# Side-chain swaps in a nanobody designed against a dephospho-CoA kinase

The target was the GTP-dependent dephospho-CoA kinase of *Methanosphaera stadtmanae*.

Target sequence: MLTLPKYLRSELKKPLGQLYKSIDIIEEKLHQQLSEDKLIISIGDATTKNLIKLNIQPQICIVDNKIEREPVEHKLTHTDNLVHVNNPAGCITDELVKICIDSINTATSNNPVIIEVKGEEDLAVLPCILNAPKDTFILYGQPKEGVVLVCVNEAFNKAKHFYKQLNKE

Starting nanobody (VHH), numbered sequentially along the chain: QVQLQESGGGLVQAGGSLRLSCTTSGFDFSLYALSWFRQAPGEEREFVGRIGPSGILIRYADSVKGRFTISRDNAKNTFYLQMNSLKTEDTAVYYCAASNRWEEGTYWGQGTQVTVSS

Predicted starting complex, target first:
């Protein structure tokens, strides 16, 4: 299990990719990504909902369903394709890394995967960057600022640098 | 020299069980997803199930859910298909396949015949 040092927390709040005011700005780019059978990974409940509203269905959705402990309904939910993982705040568990790797290798547009995290899902962006194909897009929300588009190719070295600074327990 | 070899096929009565194995070589076991497919004569090849490289994410075709179980043995570089409550419609040649997101294409085994008699 890896833990986030306190000093690194502020660095990880900075966008790991290009910040856009809304997903609408990159909608055509995201449709093209899917038409080329390339991966889109969404992290966060709001980001996932906004993509689905635009009829952009990520092959991998990583969510925590924490809206006042009410279930968040997702259009992509399948009982066979919904998996649960524990990931305490400020951690990257071995379980989270393994399910990210399995999802990256097996998810398709016809068989998407929803990863429901018990705890905190934000840090999943790091194992996703480190394990996804270089042409993968990862989207996550920047509260009150918009959506971050991470191009794995461009973010890989920065993600690796942060990952090496995590404490191994 | 990627190689996949199925074994364990044969004749079994309806309601019976059979365990297929897929022995692999020539690639890093931890990097590949393994899938089982089957093909009856005159039919298209049908997806049966898939297990991810870490062994956590496992998916099955609706037709086999609850009856078939996929697993992997890291020490032997071997994947398994445990088939229970077999039906005559399960009769087919069963193929294992290996793939990952980093490489184009899929590596296939030669197949093993499973015949379920009534």
């Amino acid at each position: 299990m890896l833990t986030l040092p306190k000093y690194l927390r502020s660095e990880l709040k900075k966008p790991l990719g290009q910040l856009y005011k809304s997903i609408d700005i990159i909608e055509e780019k995201l449709h093209q990504q899917l038409s080329e059978d390339k991966l889109i990974i969404s992290i966060g409940d709001a980001t996932t909902k906004n993509l689905i509203k635009l009829n952009i269905q990520p092959q991998i959705c990583i969510v925590d369903n924490k809206i006042e402990r009410e279930p968040v309904e997702h259009k992509l939910t399948h009982t066979d394709n919904l998996v649960h993982v524990n990931n305490p705040a400020g951690c990257i568990t071995d379980e989270l890394v393994k399910i990210c790797i399995d999802s990256i290798n097996t998810a398709t547009s016809n068989n998407p995967v929803i990863i429901e995290v018990k705890g905190e899902e934000d840090l999943a962006v790091l194992p996703c960057i480190l394990n996804a194909p270089k042409d993968t897009f990862i989207l996550y929300g920047q509260p009150k600022e918009g959506v971050v588009l991470v191009c794995v190719n461009e973010a890989f070295n920065k993600a690796k640098h942060f990952y090496k600074q995590l404490n191994k327990e | 020299q990627v190689q996949l070899q199925e074994s364990g096929g044969g004749l079994v009565q309806a309601g019976g069980s059979l365990r297929l194995s897929c022995t692999t070589s020539g690639f890093d076991f931890s990097l590949y997803a393994l899938s089982w497919f089957r093909q009856a004569p005159g039919e298209e090849r049908e997806f049966v199930g898939r297990i991810g490289p870490s062994g956590i994410l496992i998916r099955y075709a609706d037709s086999v859910k609850g009856r078939f179980t996929i697993s992997r043995d890291n020490a032997k570089n071997t994947f398994y298909l445990q088939m229970n409550s077999l039906k005559t419609e399960d009769t087919a040649v069963y193929y294992c396949a290996a793939s990952n997101r980093w490489e184009e294409g899929t590596y296939w085994g030669q197949g093993t015949q499973v015949t379920v008699s009534s």

All structures and outcomes were computed rather than measured, and real binding may differ.

## Mutant 1

With D28T, Y32F, G52M and L57V, the nanobody ranked alongside the starting design in predicted binding, and the swaps were not kept. In CDR2, M52 packed against target D102 and T106, which glycine had only grazed. The pose shifted: binder L57 had contacted target D102 and V113, whereas V57 lay against V83 and I99 and lacked the backbone hydrogen bond to D102. Neither CDR1 position, 28 or 32, engaged the target. Gains and losses may have cancelled.

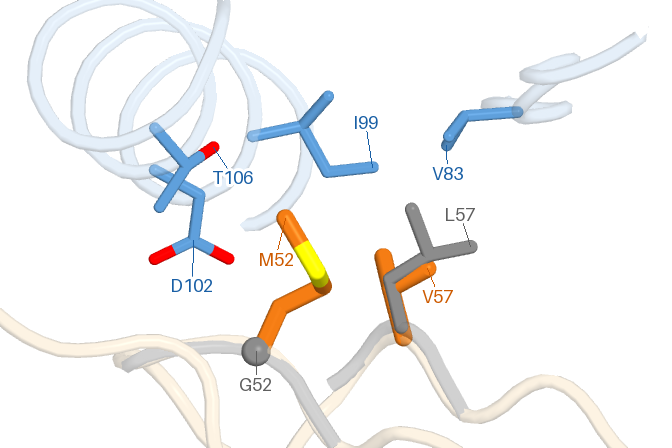
L57V and G52M near target V83, I99, D102 and T106, with the old binder laid onto the new pose (old side chains gray, new ones orange, target residues blue). These views use one predicted model apiece and draw its polar contacts as dashes; some don't hold up in repeat predictions, and the text doesn't count them.

## Mutant 2

With L31T, G52R, W102N and E103I, the modelled association seemed to deteriorate sharply. No reliable complex emerged. In CDR3, W102 had rested on target N131, A132 and P133, while E103 had no lasting contact; binder L31 and G52 had only skimmed the surface. Crowding by arginine or loss of the aromatic ring could have contributed, but neither was isolated.

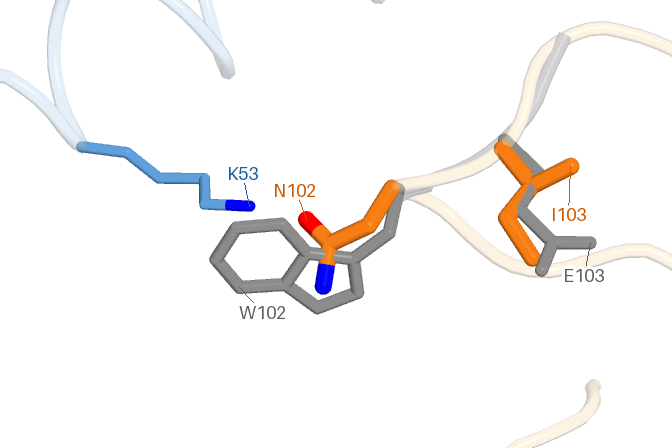
W102N and E103I with target K53, the old binder superimposed on the new pose.

## Mutant 3

In short, P53N with W102L was predicted to worsen binding. In CDR2, P53 had packed against target I101, D102 and N105; asparagine instead hydrogen-bonded to the latter two. Binder L102 retained target A132 and P133 but not N131. The backbones of binder G55 and L57 lost their bonds to target D102, suggesting that the rigid proline had helped shape the loop.

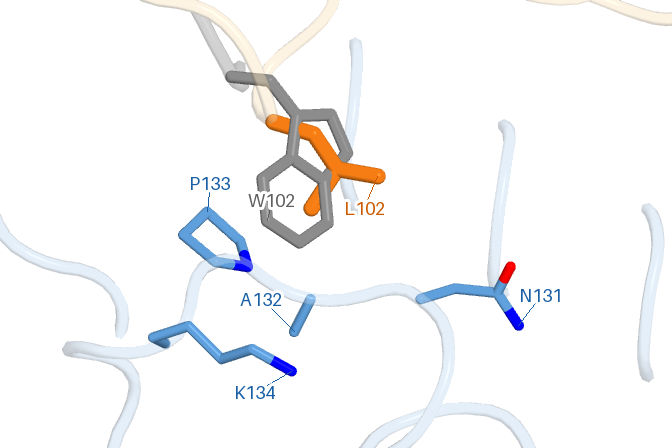
W102L beside target N131, A132, P133 and K134.

## Mutant 4

Against the current lead, still the starting design, G55N lost heavily on predicted binding. The backbone of this CDR2 glycine had hydrogen-bonded to D102 on a target helix, and the mutant could not be placed with confidence. Glycine takes little room and permits unusual backbone angles, either of which this loop may have needed.

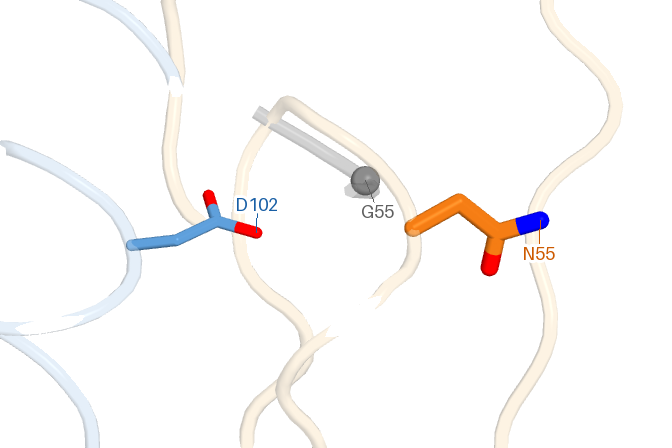
G55N beside target D102.

## Mutant 5

Following A33P and L57V, the nanobody was expected to bind more tightly, and it became the current lead. In CDR1, A33 had scarcely reached target T106, whereas proline packed against N105. Binder V57 kept leucine's packing and backbone bond to target D102 but not its contact with V113. Binder R50 and R59 gained hydrogen bonds to the target backbone at N105 and T106, respectively, perhaps outweighing losses that included one bond from binder S54 to target D102. Neither swap could be credited alone.

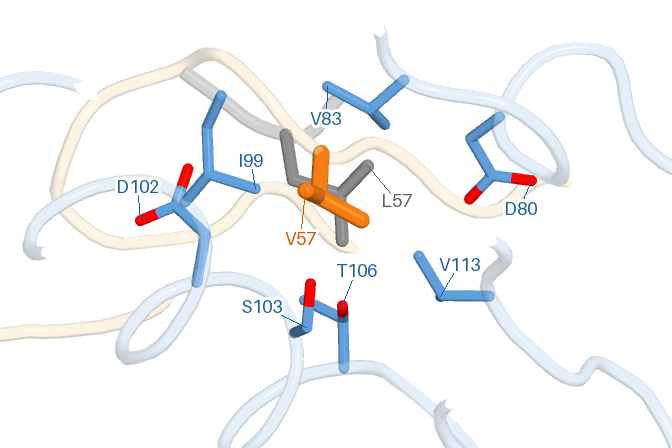
L57V among target D80, V83, I99, D102, S103, T106 and V113.

## Mutant 6

With R50D, the nanobody ranked level with the current lead in predicted binding, and arginine stayed. This CDR2 residue exchanged its hydrogen bond to the backbone of target N105 for packing against T106, while binder P53, S54 and L56's predecessor I56 regained contacts with the helix. Tolerance of a charge reversal suggested that a positive charge was not essential here.

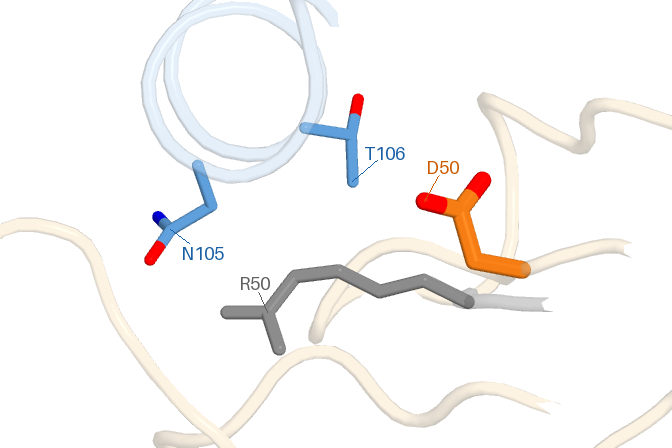
R50D beside target N105 and T106.

## Mutant 7

With I56L and I58T, the computed association seemed to weaken greatly. In CDR2, I56 had packed against target I99 and bonded through its backbone to D102, while I58 had only brushed target D80. The mutant had no dependable pose, and the earlier contacts did not explain so large an effect from such modest swaps.

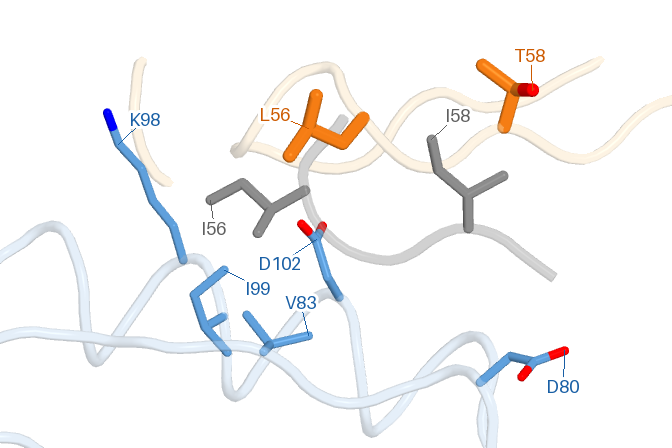
I56L and I58T with target D80, V83, K98, I99 and D102.

## Mutant 8

In brief, the prediction for G52Y, I56V and I58T was much worse binding. No convincing arrangement was found for this triple CDR2 mutant. Tyrosine added a rigid ring where glycine had lain near target D102 and T106, valine shortened the side chain facing target I99, and threonine replaced a marginal contact with target D80. Crowding by the ring was plausible but was not tested separately.

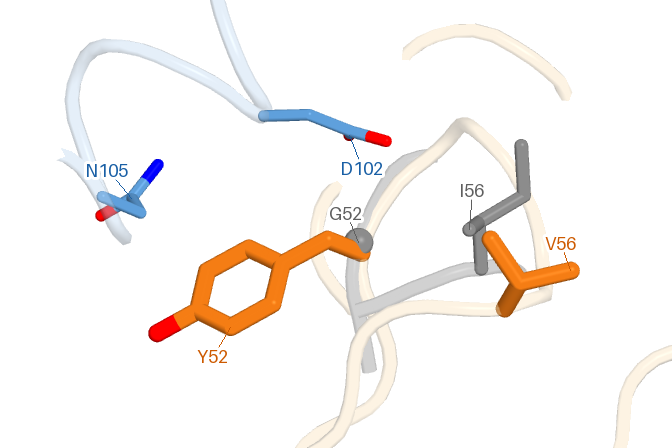
I56V and G52Y with target D102 and N105, the old binder overlaid on the new pose.

## Mutant 9

Against the current lead, L31T, P33E, I58T and E104K lost by a wide margin on predicted binding. Binder E33 lay against target T106, whereas proline had met N105, and binder R50 and R59 both lost their bonds to the target backbone. Binder T31 and T58 made only glancing contacts, and position 104 in CDR3 remained unengaged. Replacing a compact proline with a flexible, charged side chain may have disturbed the fit against the helix.

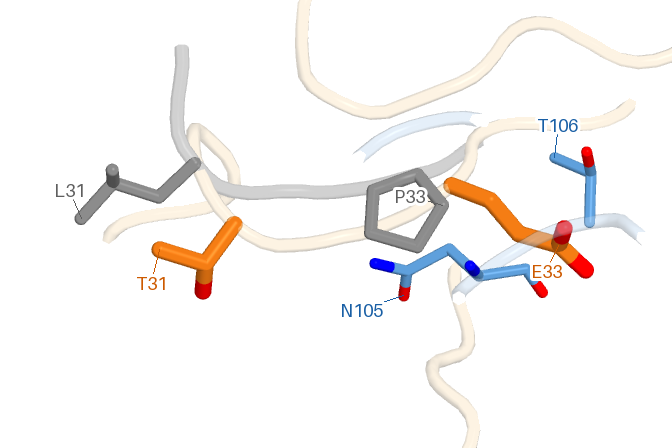
P33E and L31T near target N105 and T106.

## Mutant 10

Following D28T, L31T and I56L, the nanobody was expected to bind far more tightly, and all three swaps entered the current lead. Binder L56 kept isoleucine's packing on target I99 and backbone bond to D102, and also reached K98. Binder P53 regained target N105. Positions 28 and 31 in CDR1 had no stable contact before or after. Leucine, which branches farther from the backbone, may have better suited the aliphatic stem of target K98, although indirect CDR1 effects could not be excluded.

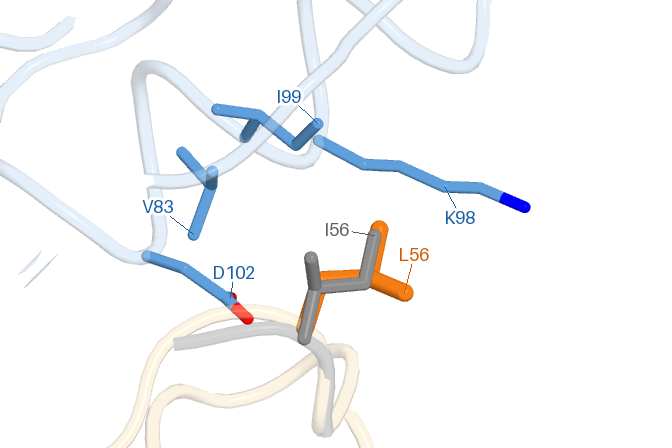
I56L against target V83, K98, I99 and D102.

## Mutant 11

With E103I, the nanobody ranked slightly below the current lead in predicted binding. Neither side chain at this CDR3 position held a target contact. Nearby, binder R101 lost its packing and hydrogen bond at target I104 and bonded to the backbone of N131 instead, while framework K65 gained a salt bridge to target D80. The small penalty was presumably indirect.

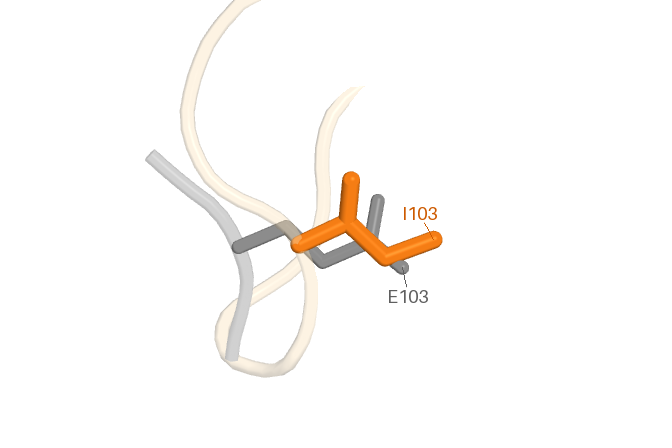
E103I, with no target residue near enough to be drawn.

## Mutant 12

With S54K, V57Q and W102M, the modelled association seemed to deteriorate severely. The mutant's position on the target was uncertain. Binder S54 had contacted target K98 and D102, binder V57 had nestled among target V83, D102, S103 and V113, and binder W102 had touched target P133. Lysine may have been repelled by target K98, and the longer, polar glutamine may have fitted the valine's partly hydrophobic site poorly.

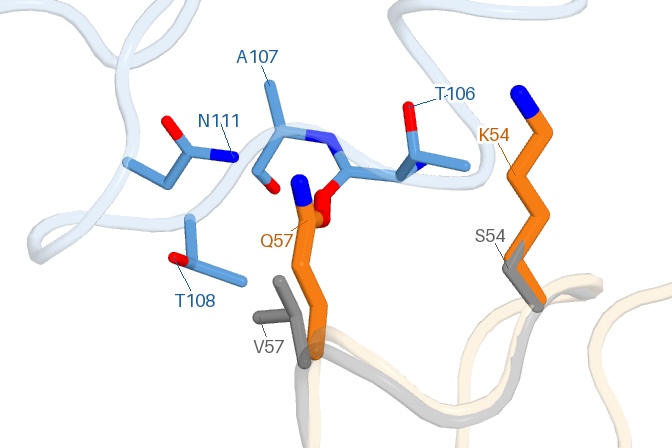
V57Q and S54K with target T106, A107, T108 and N111, the old binder superimposed on the new pose.

## Mutant 13

Put briefly, I58T gave slightly better predicted binding and was carried into the current lead. Binder I58 had barely met N81 on a target strand, whereas T58 formed a backbone hydrogen bond to it. Because the bond came from the main chain, the smaller, more polar side chain probably helped by letting this part of CDR2 settle. The swap alone was thus unlikely to explain the losses in mutants 7 to 9.

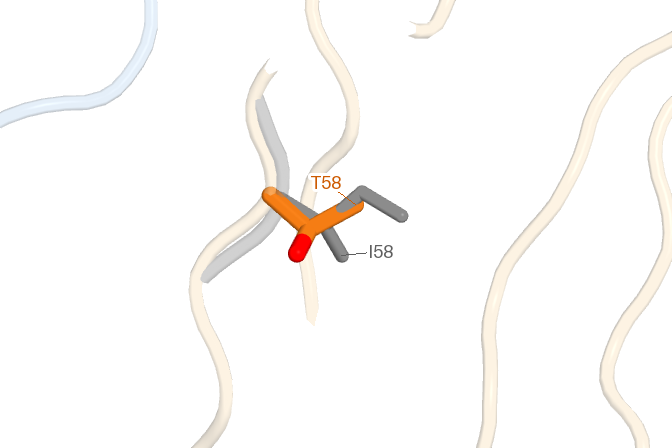
I58T, shown without target residues.

## Mutant 14

Against the current lead, P33E with W102Y lost substantially on computed binding. Binder P33 and W102 had both packed against target N105, and no credible pose remained after their replacement. The shared swap with mutant 9 cast suspicion on glutamate at binder position 33, although it was never tested alone.

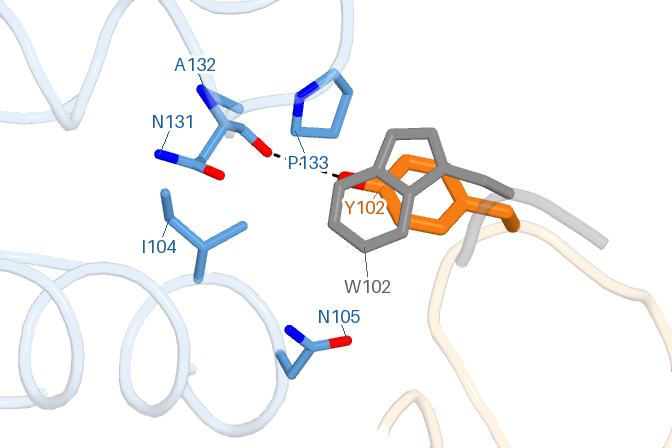
W102Y near target I104, N105, N131, A132 and P133.

## Mutant 15

Following R59K and W102Y, the nanobody was expected to bind much less tightly. In CDR2, R59 had bonded to the backbone of target T106 and packed against T108 and N111; lysine engaged only T108. Binder Y102 lay at target P133 and K134 rather than N105, and binder R50, L56 and V57 each lost a contact. Since lysine preserved the charge, the reach and hydrogen-bonding geometry of arginine may have been what mattered.

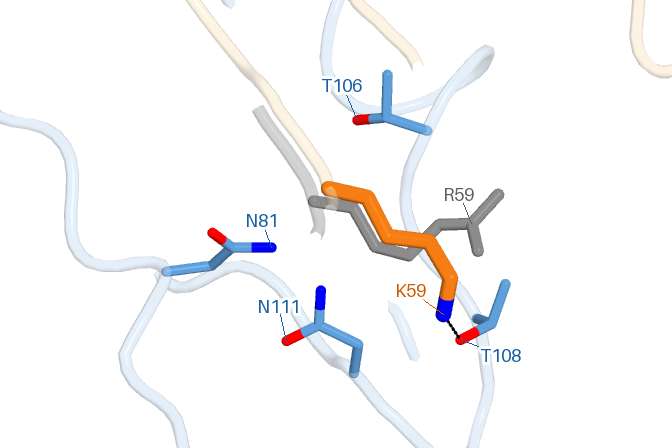
R59K with target N81, T106, T108 and N111.

## Mutant 16

With R50N, P53S, R59S and W102Q, the nanobody ranked far below the current lead in predicted binding. Binder N50 and S59 bonded to the backbone of target T106, and binder S53 to target D102. However, proline's packing on target D102 and N105 disappeared, as did arginine's on T108, and binder Q102 met target P133 instead of N105. Binder L56 and V57 also lost target K98 and V83, respectively. Polar bonds apparently did not make up for the lost packing.

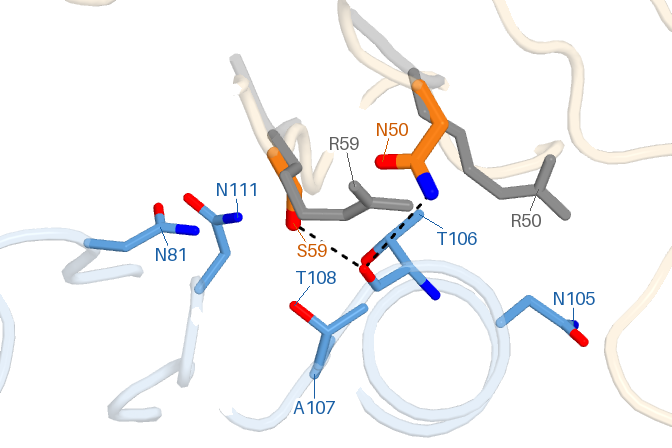
R59S and R50N among target N81, N105, T106, A107, T108 and N111.

## Mutant 17

With S30N, G52M, W102Y and E104K, the computed association seemed to fall off steeply. No trustworthy complex was obtained. Binder S30 and E104 had lacked persistent contacts, while G52 had grazed target D102 and T106 and binder W102 had rested on target N105. Methionine had been tolerated in mutant 1, but with a shifted pose, so its bulk may have been harder to accommodate here.

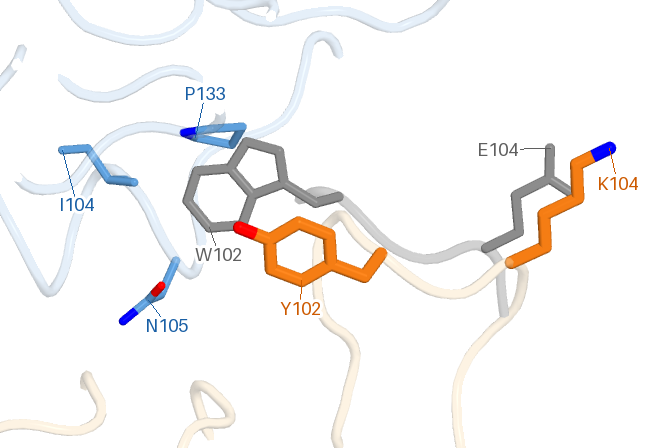
W102Y and E104K with target I104, N105 and P133, the old binder overlaid on the new pose.

## Mutant 18

In short, Y32F, L34T, W102Y and T106P were predicted to improve binding, and this mutant became the current lead. Binder positions 32 and 34 in CDR1 and 106 in CDR3 had no stable target contact before or after, and Y102 gave up tryptophan's packing on target N105. The contacts did not explain the gain; an effect on loop shape was one possibility.

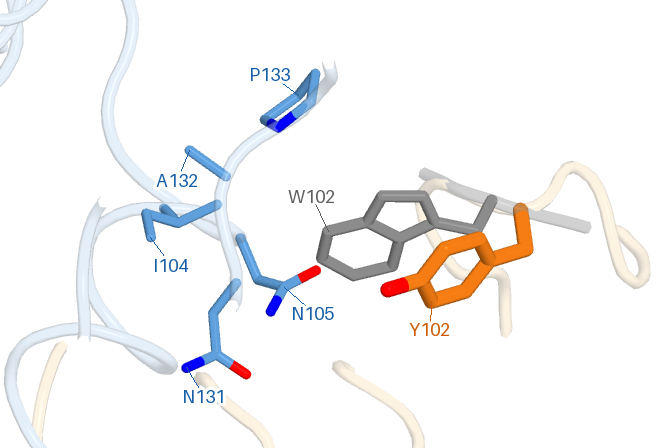
W102Y with target I104, N105, N131, A132 and P133.

## Mutant 19

Against the current lead, I51K with G52T lost heavily on predicted binding. Both CDR2 residues had lightly touched target T106, and G52 also D102; the mutant could not be positioned reliably. Lysine may have disrupted hydrophobic packing within the nanobody, or the branched threonine may have strained the loop beside the helix.

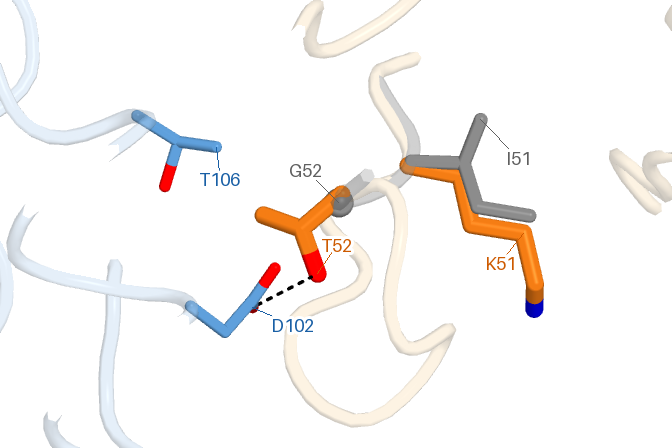
G52T and I51K with target D102 and T106, the old binder laid onto the new pose.

## Final design

Mutant 18 was the best design overall, with far better predicted binding than the start and a confidently modelled interface. It carried D28T, L31T, Y32F, A33P, L34T, I56L, L57V, I58T, W102Y and T106P.

Final sequence: QVQLQESGGGLVQAGGSLRLSCTTSGFTFSTFPTSWFRQAPGEEREFVGRIGPSGLVTRYADSVKGRFTISRDNAKNTFYLQMNSLKTEDTAVYYCAASNRYEEGPYWGQGTQVTVSS

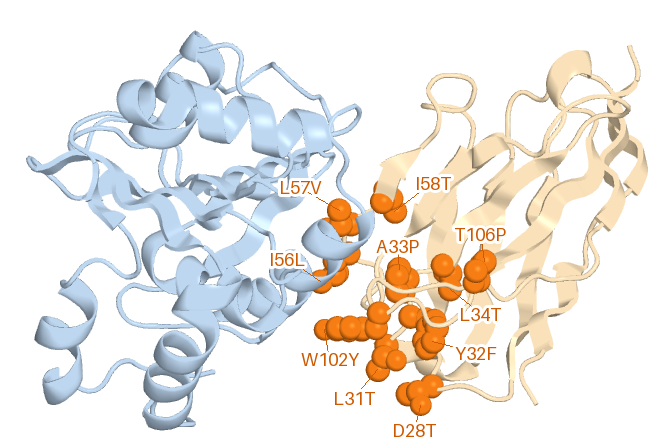
The whole final complex, with the target pale blue, the binder pale orange and side chains that differ from the start as orange spheres.

## What the predictions favored

The predictions favored an interface carried by CDR2 along the target helix from K98 to T106. Binder S54, G55, L56 and V57 all directed backbone hydrogen bonds to target D102, with glycine preferred at 55. Modest nonpolar side chains surrounded this anchor: leucine at 56 against target K98 and I99, valine at 57 against target V83 and V113, and prolines at 33 and 53 against target N105. Threonine at binder position 58 allowed a backbone bond to target N81, and arginine at 59 spanned target T106, T108 and N111. Binder position 50 accepted either charge, and tryptophan at 102 was dispensable.

The clearest swap to avoid was G55N, which was strongly disfavored on its own. With less certainty, because the swaps came in groups, the predictions also argued against enlarging binder G52, placing charges at 33, 51 or 54, introducing polar side chains at 53 or 57, and replacing R59.